# Fitting a nanobody to a charged patch on a tRNA intron endonuclease

Charged side chains are comfortable in water, so a binder that covers them must offer good partners in return. This site, on a tRNA intron endonuclease catalytic domain-containing protein from Candidatus Marsarchaeota, poses that problem: acidic residues and lysines lie among nonpolar side chains and an exposed strand edge.

Target sequence: MSSTLKDFWSIYSIYADLTDQGKKVAYDDELGCILQIKGEKRGYVPLSYDRPLTLKALVEKAKKLEELGWIAVLAIVDEHGTVTYYSVNTRPPSLELLN

Starting nanobody: QVQLVESGGGSVQAGGSLRLSCAASGSTSSIKLMAWFRQAPGKGREGVAVISDGTDYGDAVKGRFTISQDNAKNTLYLQMNSLKPEDTAMYYCAASSAILFDLKDWGDPLFKYWGQGTQVTVSS

A model of the two together, with the target as the first chain:
């Protein structure tokens, strides 16, 4: 298993936050993303506050999601389990905070 | 990459039975869910049945259709009994690497691998 305890914790934190918002989600192990099943087709890329993520890896993940019809969203989980969401732009690479 | 090939479709009179098969090949170890969907002409694609550790069914087919799989052969089945003209549709095999906390939340957006479809026609 390539996931650490913090990887599981970050995925659960995002799941809990999205379900508290009334959203239906699933975790796709092949994509490494949480997928919003109804409404907007958002794919959430999890990132724990204490784990590195290269810009190349993020952009590649975002492009994969977009090819599959998902809107790519970076979800950052802080040390308290609070999740902050950013839309991912791939051309040029940039992040925009979601409300 | 996963390839899915359906078979077993055909024409049958109302009240009859058919069994559909779907052979999966390629990187099948990543598959967590398998399902059957159907689409009648001029209508949207609808979920028929899904299987993982458990099963779920669309309301229109519950009690008449049974989904099953043979993991050793990477084959998905749909046993269709008591067929009705409204079951006439193109039937699609689909696969997903998604993990659901509640299987009842399954749906079309989760499935990224699709077969070509097999036609089922039920005459009155």
């Amino acid at each position: 298993m390539s996931s650490t305890l913090k990887d599981f914790w970050s995925i659960y934190s995002i799941y809990a936050d999205l379900t508290d918002q009334g959203k239906k989600v699933a975790y796709d192990d092949e994509l490494g993303c949480i997928l919003q099943i109804k409404g907007e087709k958002r794919g959430y890329v999890p990132l724990s506050y204490d784990r590195p993520l290269t810009l190349k890896a993020l952009v590649e993940k975002a492009k994969k999601l977009e090819e599959l019809g998902w809107i790519a969203v970076l979800a950052i989980v802080d040390e308290h389990g609070t999740v902050t969401y950013y839309s991912v732009n791939t051309r040029p690479p940039s992040l925009e905070l979601l409300n | 990459q996963v390839q899915l090939v359906e078979s077993g479709g055909g024409s049958v009179q109302a009240g009859g039975s058919l069994r559909l098969s779907c052979a999966a090949s390629g990187s099948t170890s990543s598959i967590k869910l398998m399902a059957w969907f159907r689409q009648a002409p001029g209508k949207g694609r609808e979920g028929v049945a899904v299987i993982s550790d458990g099963t779920d069914y669309g309301d229109a087919v519950k009690g008449r259709f049974t989904i099953s799989q043979d993991n050793a052969k990477n084959t998905l089945y749909l046993q269709m009994n008591s067929l009705k003209p409204e079951d006439t549709a193109m039937y699609y095999c689909a696969a997903s690497s998604a993990i659901l906390f509640d299987l009842k939340d399954w749906g079309d957006p989760l499935f990224k691998y699709w077969g070509q479809g097999t036609q089922v026609t039920v005459s009155s």

The structures and binding effects described here, however plausible, are computed and have not been measured. Numbering runs sequentially along each chain, with no antibody scheme. Every mutation is in the binder, and each mutant is made from and compared with the reference, the best design so far.

## 1. K32R

Is K32R beneficial, detrimental or neutral? Neutral, by prediction. In CDR1, the binder's K32 only grazes the target's D29, whereas arginine forms a salt bridge with it. An exposed ion pair may gain little over the water it displaces, which could explain the lack of benefit. The starting design remains the reference.

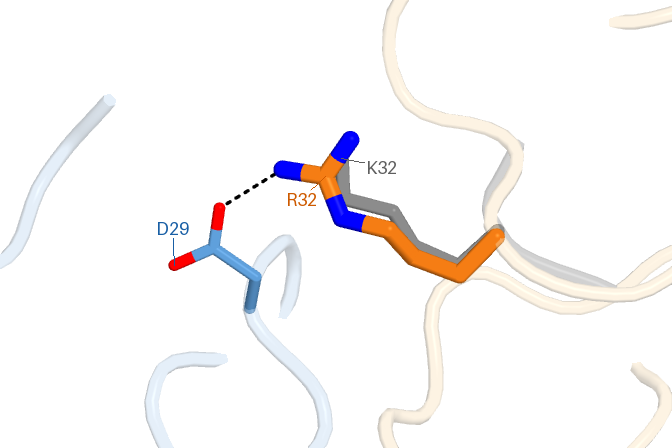
K32R beside the target's D29, with the old side chain gray, the new one orange and target residues blue. Only one of the repeated predictions is pictured each time, with dashes for its possible hydrogen bonds; the discussion ignores those that don't recur across predictions.

## 2. K112R

Is the K112R mutant a stronger or weaker binder than the reference? A stronger one, in the model. This CDR3 lysine forms salt bridges with the target's D28 and E30. Arginine keeps the bridge to E30 and also lies against the target's L31 and L68. Its longer side chain and flat tip probably help by combining charge pairing with nonpolar contact. K112R is carried forward.

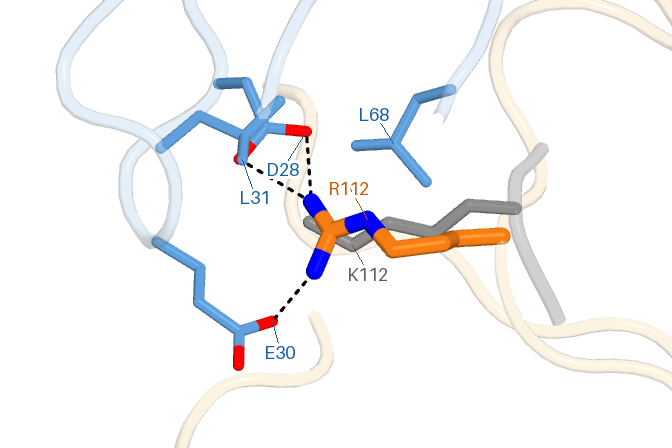
K112R with the target's D28, E30, L31 and L68.

## 3. F101W

Is F101W an upgrade? No, it is predicted to be more of a sidegrade. In CDR3, F101 rests on Y15 of a target helix. Tryptophan keeps that contact, adds a hydrogen bond to Y15 and reaches the target's Y12. The added contacts bring no clear gain, suggesting that a bigger ring has little to offer here. F101 stays.

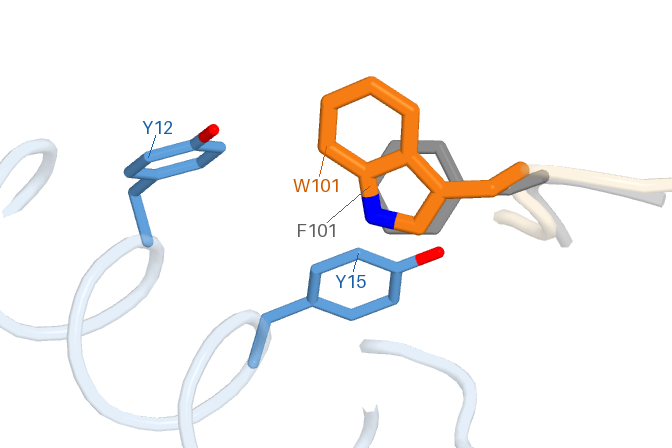
F101W with the target's Y12 and Y15.

## 4. S30I and G107T

Do S30I and G107T make the binder stickier? Yes, it is expected to be stickier. In CDR1, isoleucine settles against the target's E30, which serine only brushes. In CDR3, threonine lightly touches the target's I37, where glycine has no lasting contact. The binder's K32 also comes to rest on the target's D29. Both larger side chains may fill spare space, but their contributions cannot be separated. Both join the reference.

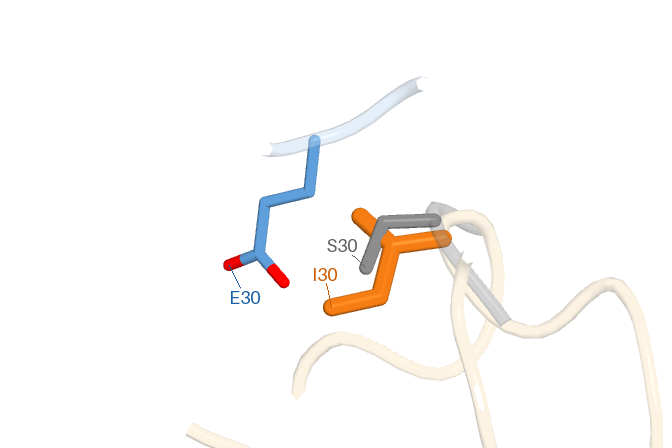
S30I beside the target's E30.

## 5. A98S and R112P

Are A98S and R112P together beneficial, detrimental or neutral? Strongly detrimental, as modelled. Serine keeps alanine's contact with the target's D28 and adds a hydrogen bond. Proline, however, loses the reference arginine's salt bridges to the target's D28 and E30, along with its contacts to L31 and L68. The binder's S97 and Y113 also lose their hydrogen bonds to E30. Disruption around the acidic pair is a likely cause, though A98S may contribute. Neither is kept.

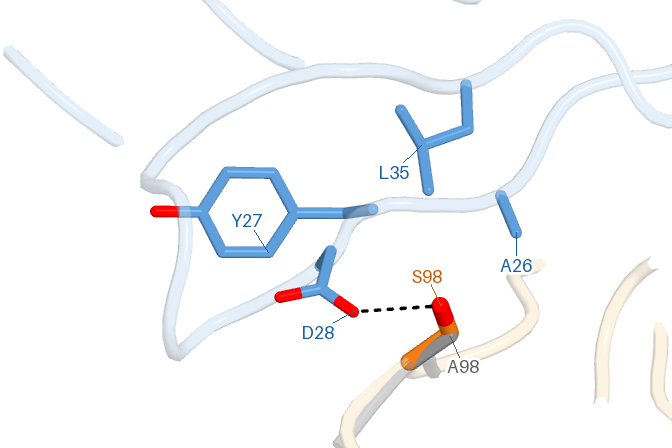
A98S with the target's A26, Y27, D28 and L35.

## 6. S97N and R112Y

Do S97N and R112Y give a stronger or weaker binder? A far weaker one is predicted. In CDR3, S97 hydrogen-bonds to the target's D28 and E30 and pairs backbone to backbone with D29; asparagine merely leans on E30. Tyrosine at 112 still covers the target's L31 and L68 and hydrogen-bonds to W70, but cannot form salt bridges. The binder's K32 also lets go of D29. New contacts with the target's V25 and K41 apparently cannot compensate for neglecting the acidic residues, and the reference stands.

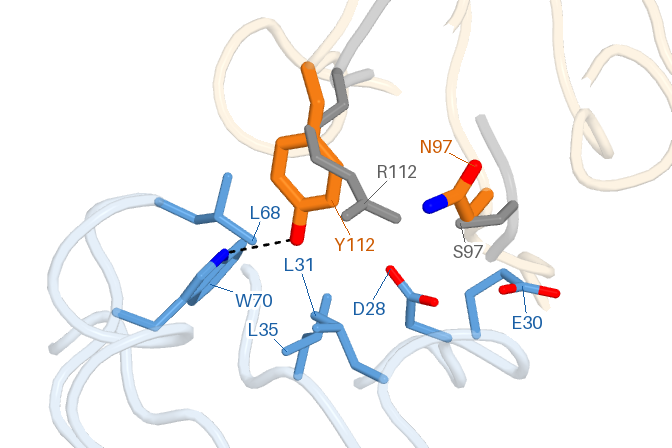
R112Y and S97N with the target's D28, E30, L31, L35, L68 and W70.

## 7. S97E and F101Q

Is S97E with F101Q an upgrade? No, it is a large predicted downgrade. The model cannot place this mutant reliably, so its contacts are unknown. Glutamate would put negative charge where serine hydrogen-bonds to the target's D28 and E30, and glutamine removes the ring that meets the target's Y15. Repulsion is a reasonable suspect, though unproven. Both are discarded.

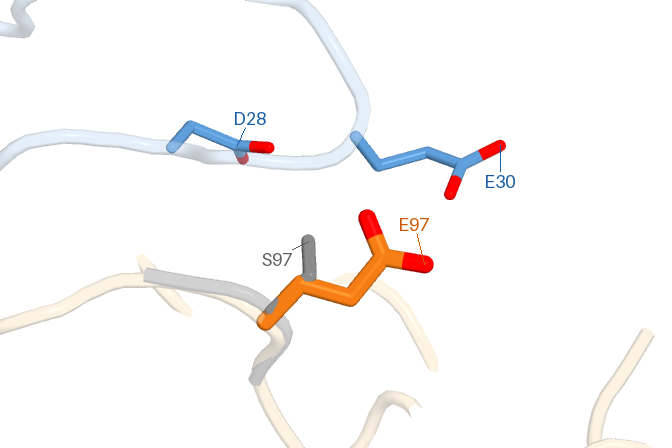
S97E with the target's D28 and E30.

## 8. A98V and R112K

Do A98V and R112K make the binder stickier? No, it is computed to be less sticky. Valine touches the target's D28 as alanine does. Lysine keeps the salt bridges and the contact with the target's L68, but misses L31. The binder's L110 shifts from the target's A26 toward W70, hinting that the branched valine displaces the loop, although either mutation could be responsible. The reference is unchanged.

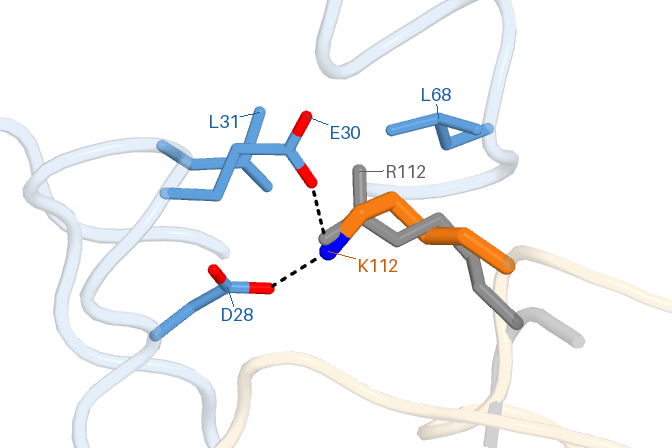
R112K with the target's D28, E30, L31 and L68.

## 9. F101P and P109E

Are F101P and P109E beneficial, detrimental or neutral as a pair? Beneficial, according to the prediction. Proline at 101 still meets the target's Y15 and may stiffen CDR3. Glutamate at 109 keeps the old proline's contact with the target's W70, lies against K41 and hydrogen-bonds to the backbone of K38. The binder's D105 gains a salt bridge to K38, while K32 slips off the target's D29. An acid plausibly suits this lysine-rich region, but the credit belongs to the pair, and both are carried forward.

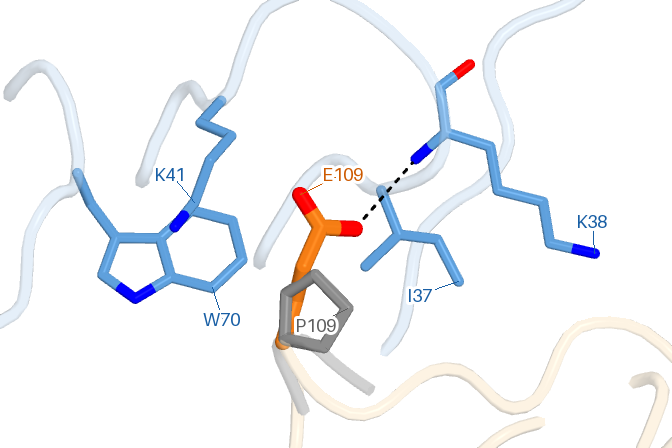
P109E with the target's I37, K38, K41 and W70.

## 10. L100R and R112K

Is the mutant with L100R and R112K a stronger or weaker binder? Far weaker, by prediction. In CDR3, L100 sits on A26 of a target strand. Arginine still touches A26 and reaches the target's V25, hydrogen-bonding to its backbone, while lysine at 112 again misses the target's L31. The binder's P101, T107 and L110 lose their contacts with the target's Y15, I37 and A26, respectively. A long, charged residue at 100 may unsettle the nonpolar packing nearby. Neither mutation is retained.

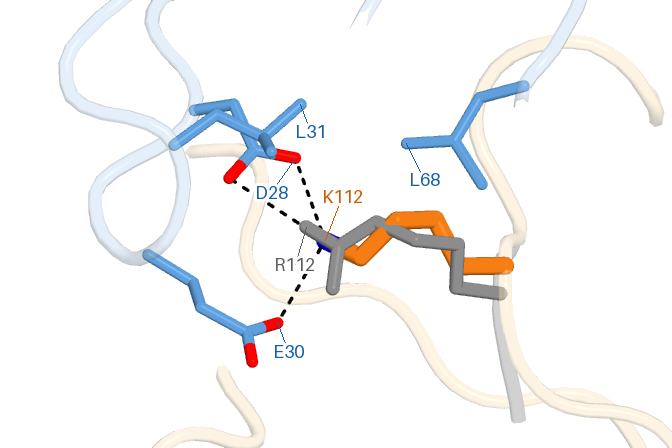
R112K with the target's D28, E30, L31 and L68.

## 11. A98Q and D105Q

Is A98Q with D105Q an upgrade? No, the model makes it a severe downgrade. No trustworthy binding arrangement emerges. In the reference, the small A98 fits against the target's D28, and D105 forms salt bridges with the target's K24 and K38. Glutamine could crowd the first position and removes the charge from the second, so either might be at fault. Both are dropped.

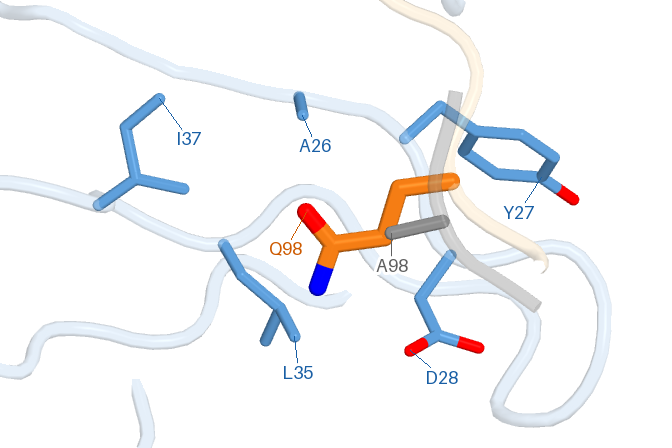
A98Q with the target's A26, Y27, D28, L35 and I37.

## 12. W106N and R112P

Do W106N and R112P make the binder stickier? No, less sticky is the prediction. At CDR3 position 106, both side chains only skim the target's K38. Proline at 112 gives up the salt bridges to the target's D28 and E30 and retains just a faint touch on L68. The binder's A98 and L100 lose their target contacts, and D105 its bridge to K38. The missing positive charge probably matters, though W106 could also support the loop. The reference holds.

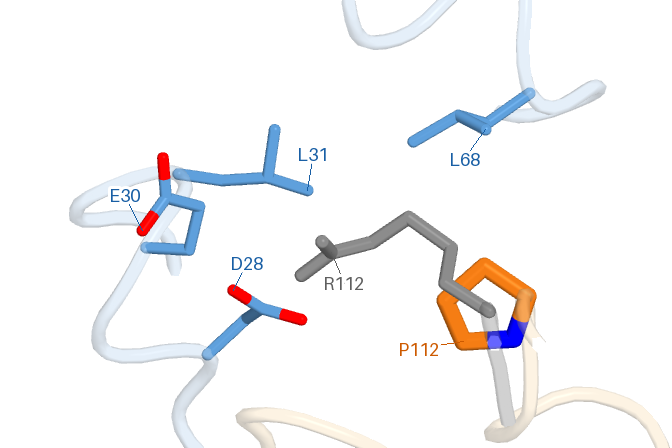
R112P with the target's D28, E30, L31 and L68.

## 13. L100Y

Is L100Y beneficial, detrimental or neutral? It is predicted to be highly detrimental. Tyrosine spreads beyond leucine's contact with the target's A26 to reach K24 and I37. The binder's D105 loses its salt bridge to K24, which pairs with the binder's D102 instead, and P101 leaves the target's Y15. The ring seems to win its contacts by displacing its neighbors. L100 stays.

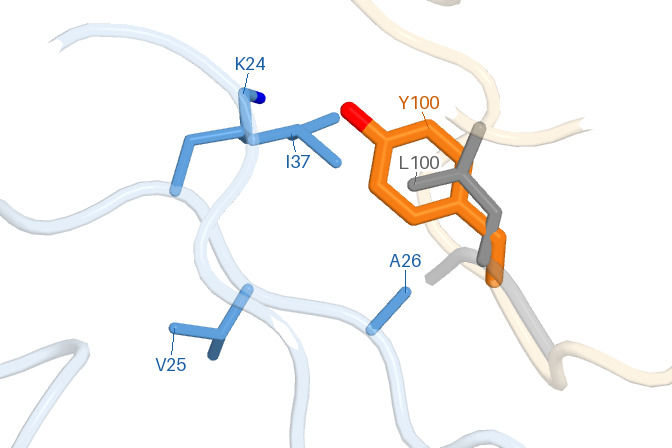
L100Y with the target's K24, V25, A26 and I37.

## 14. R112K

Does R112K alone give a stronger or weaker binder? Neither; it is expected to bind about equally. Lysine preserves the salt bridges to the target's D28 and E30 and the contact with L68. Contact with the target's L31 is lost, as is the hydrogen bond from the binder's E109 to the target's K38.

The contacts do not explain why arginine's earlier advantage fades in this background. The result does cast suspicion on L100R in mutant 10, which shares this reference. R112 is retained.

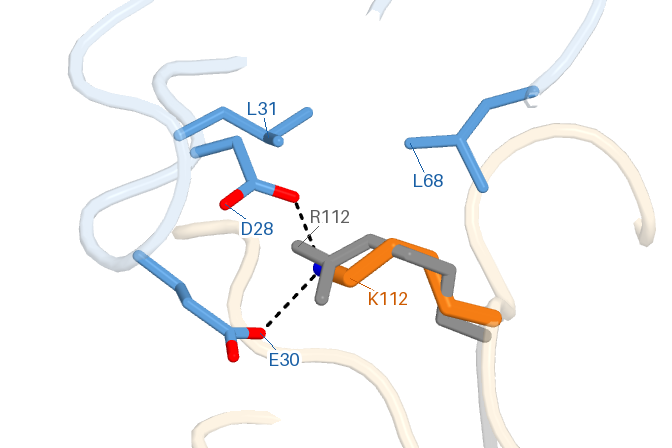
R112K with the target's D28, E30, L31 and L68.

## 15. A98T and I99F

Is A98T with I99F an upgrade? No, it is a major downgrade in the model. Threonine hydrogen-bonds to the target's D28 and touches A26. Phenylalanine keeps isoleucine's backbone hydrogen bond to the target's Y27 and adds contact with Y27 and D29. Yet the binder's L100, T107 and E109 lose their hold on the target's A26, I37 and K38 backbone, respectively. Added bulk along the strand may push the rest of CDR3 out of position. Neither is kept.

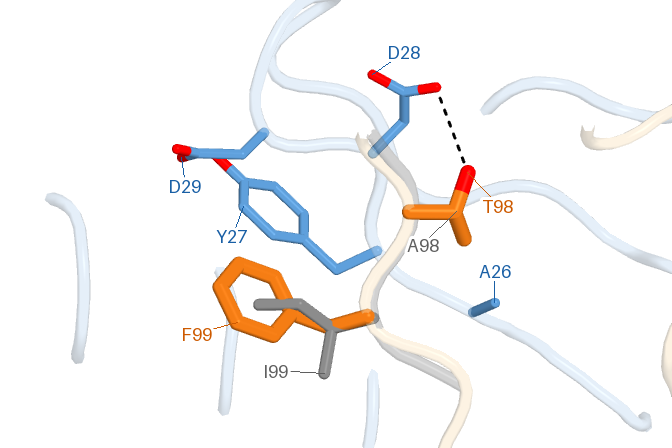
A98T and I99F with the target's A26, Y27, D28 and D29.

## 16. L100G and D105G

Do L100G and D105G make the binder stickier? No, it is predicted to be far less sticky. Where this mutant would sit is uncertain. The glycines remove the side chains that cover the target's A26 and pair with its K24 and K38, and they probably loosen CDR3 as well. These effects cannot be told apart, and the reference stands.

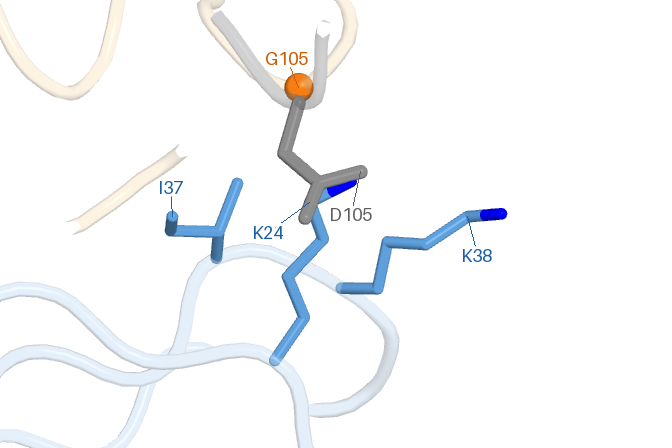
D105G with the target's K24, I37 and K38.

## 17. P101E and T107F

Are P101E and T107F beneficial, detrimental or neutral together? Very detrimental, as computed. Glutamate trades proline's packing against the target's Y15 for a hydrogen bond, while phenylalanine touches the target's I37 as threonine does. The binder's E109 gains a salt bridge to the target's K41 but loses the K38 backbone, and A98 and L100 come away from the target's D28 and A26. A looser or crowded loop could explain this. Both mutations are discarded.

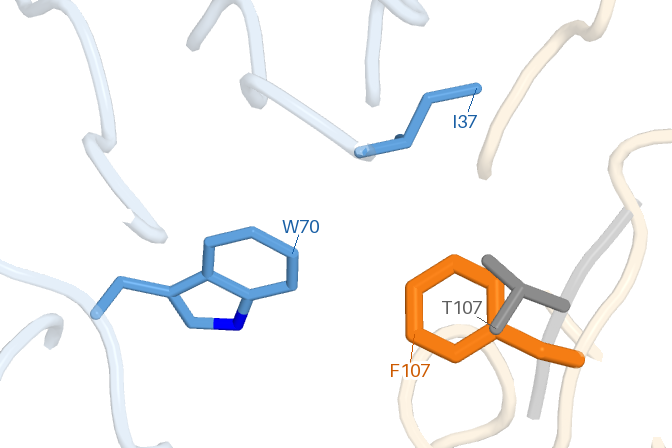
T107F with the target's I37 and W70.

## 18. R112L

Is the R112L mutant a stronger or weaker binder? A far weaker one, the model predicts. Leucine touches the target's L68 but loses L31 and the salt bridges to D28 and E30. The binder's S97 loses its backbone bond to the target's D29, and L100 and L110 part from the target's A26 and L35. Since lysine is tolerated in the same background, positive charge appears to be the key property. R112 stays.

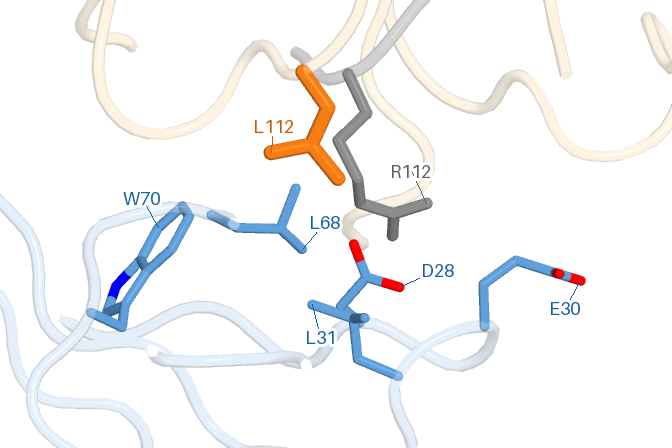
R112L with the target's D28, E30, L31, L68 and W70.

## What does this target want from a binder?

The best design is mutant 9, which carries S30I, F101P, G107T, P109E and K112R. It has a confidently modelled interface and is predicted to bind far better than the start.

Final nanobody: QVQLVESGGGSVQAGGSLRLSCAASGSTSIIKLMAWFRQAPGKGREGVAVISDGTDYGDAVKGRFTISQDNAKNTLYLQMNSLKPEDTAMYYCAASSAILPDLKDWTDELFRYWGQGTQVTVSS

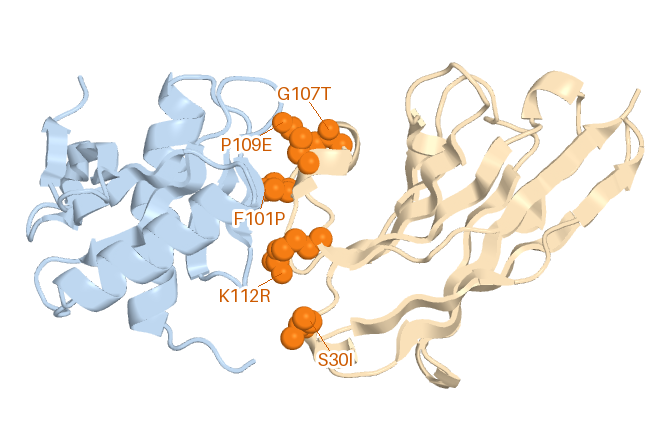
The whole final complex, with the target pale blue, the binder pale orange and side chains that differ from the start as orange spheres.

The predictions favor a CDR3 that matches each charged region. For the target's D28 and E30, that means arginine or lysine at binder position 112, supported by hydrogen bonds from S97 and Y113. For the target's K24, K38 and K41, they favor the acidic D105 and E109, though neither is tested alone.

Between these regions, they favor a close fit along the target's strands: a small alanine at binder position 98, backbone pairing from I99 to the target's Y27, and leucine at 100 over the target's A26. The binder's L110, never mutated, covers the target's A26, L35 and I37. At the margins, a nonpolar ring at 101 suits the target's Y15, while the binder's I30 and T107, introduced together, add modest packing.

The predictions argue against removing the positive charge at 112 or putting a bulky side chain at 100. Less directly, since the evidence comes from paired mutations, they discourage replacing S97 or D105, enlarging A98, or placing a polar side chain at 101. Above all, they give little reward for a new contact that costs the loop its existing ones.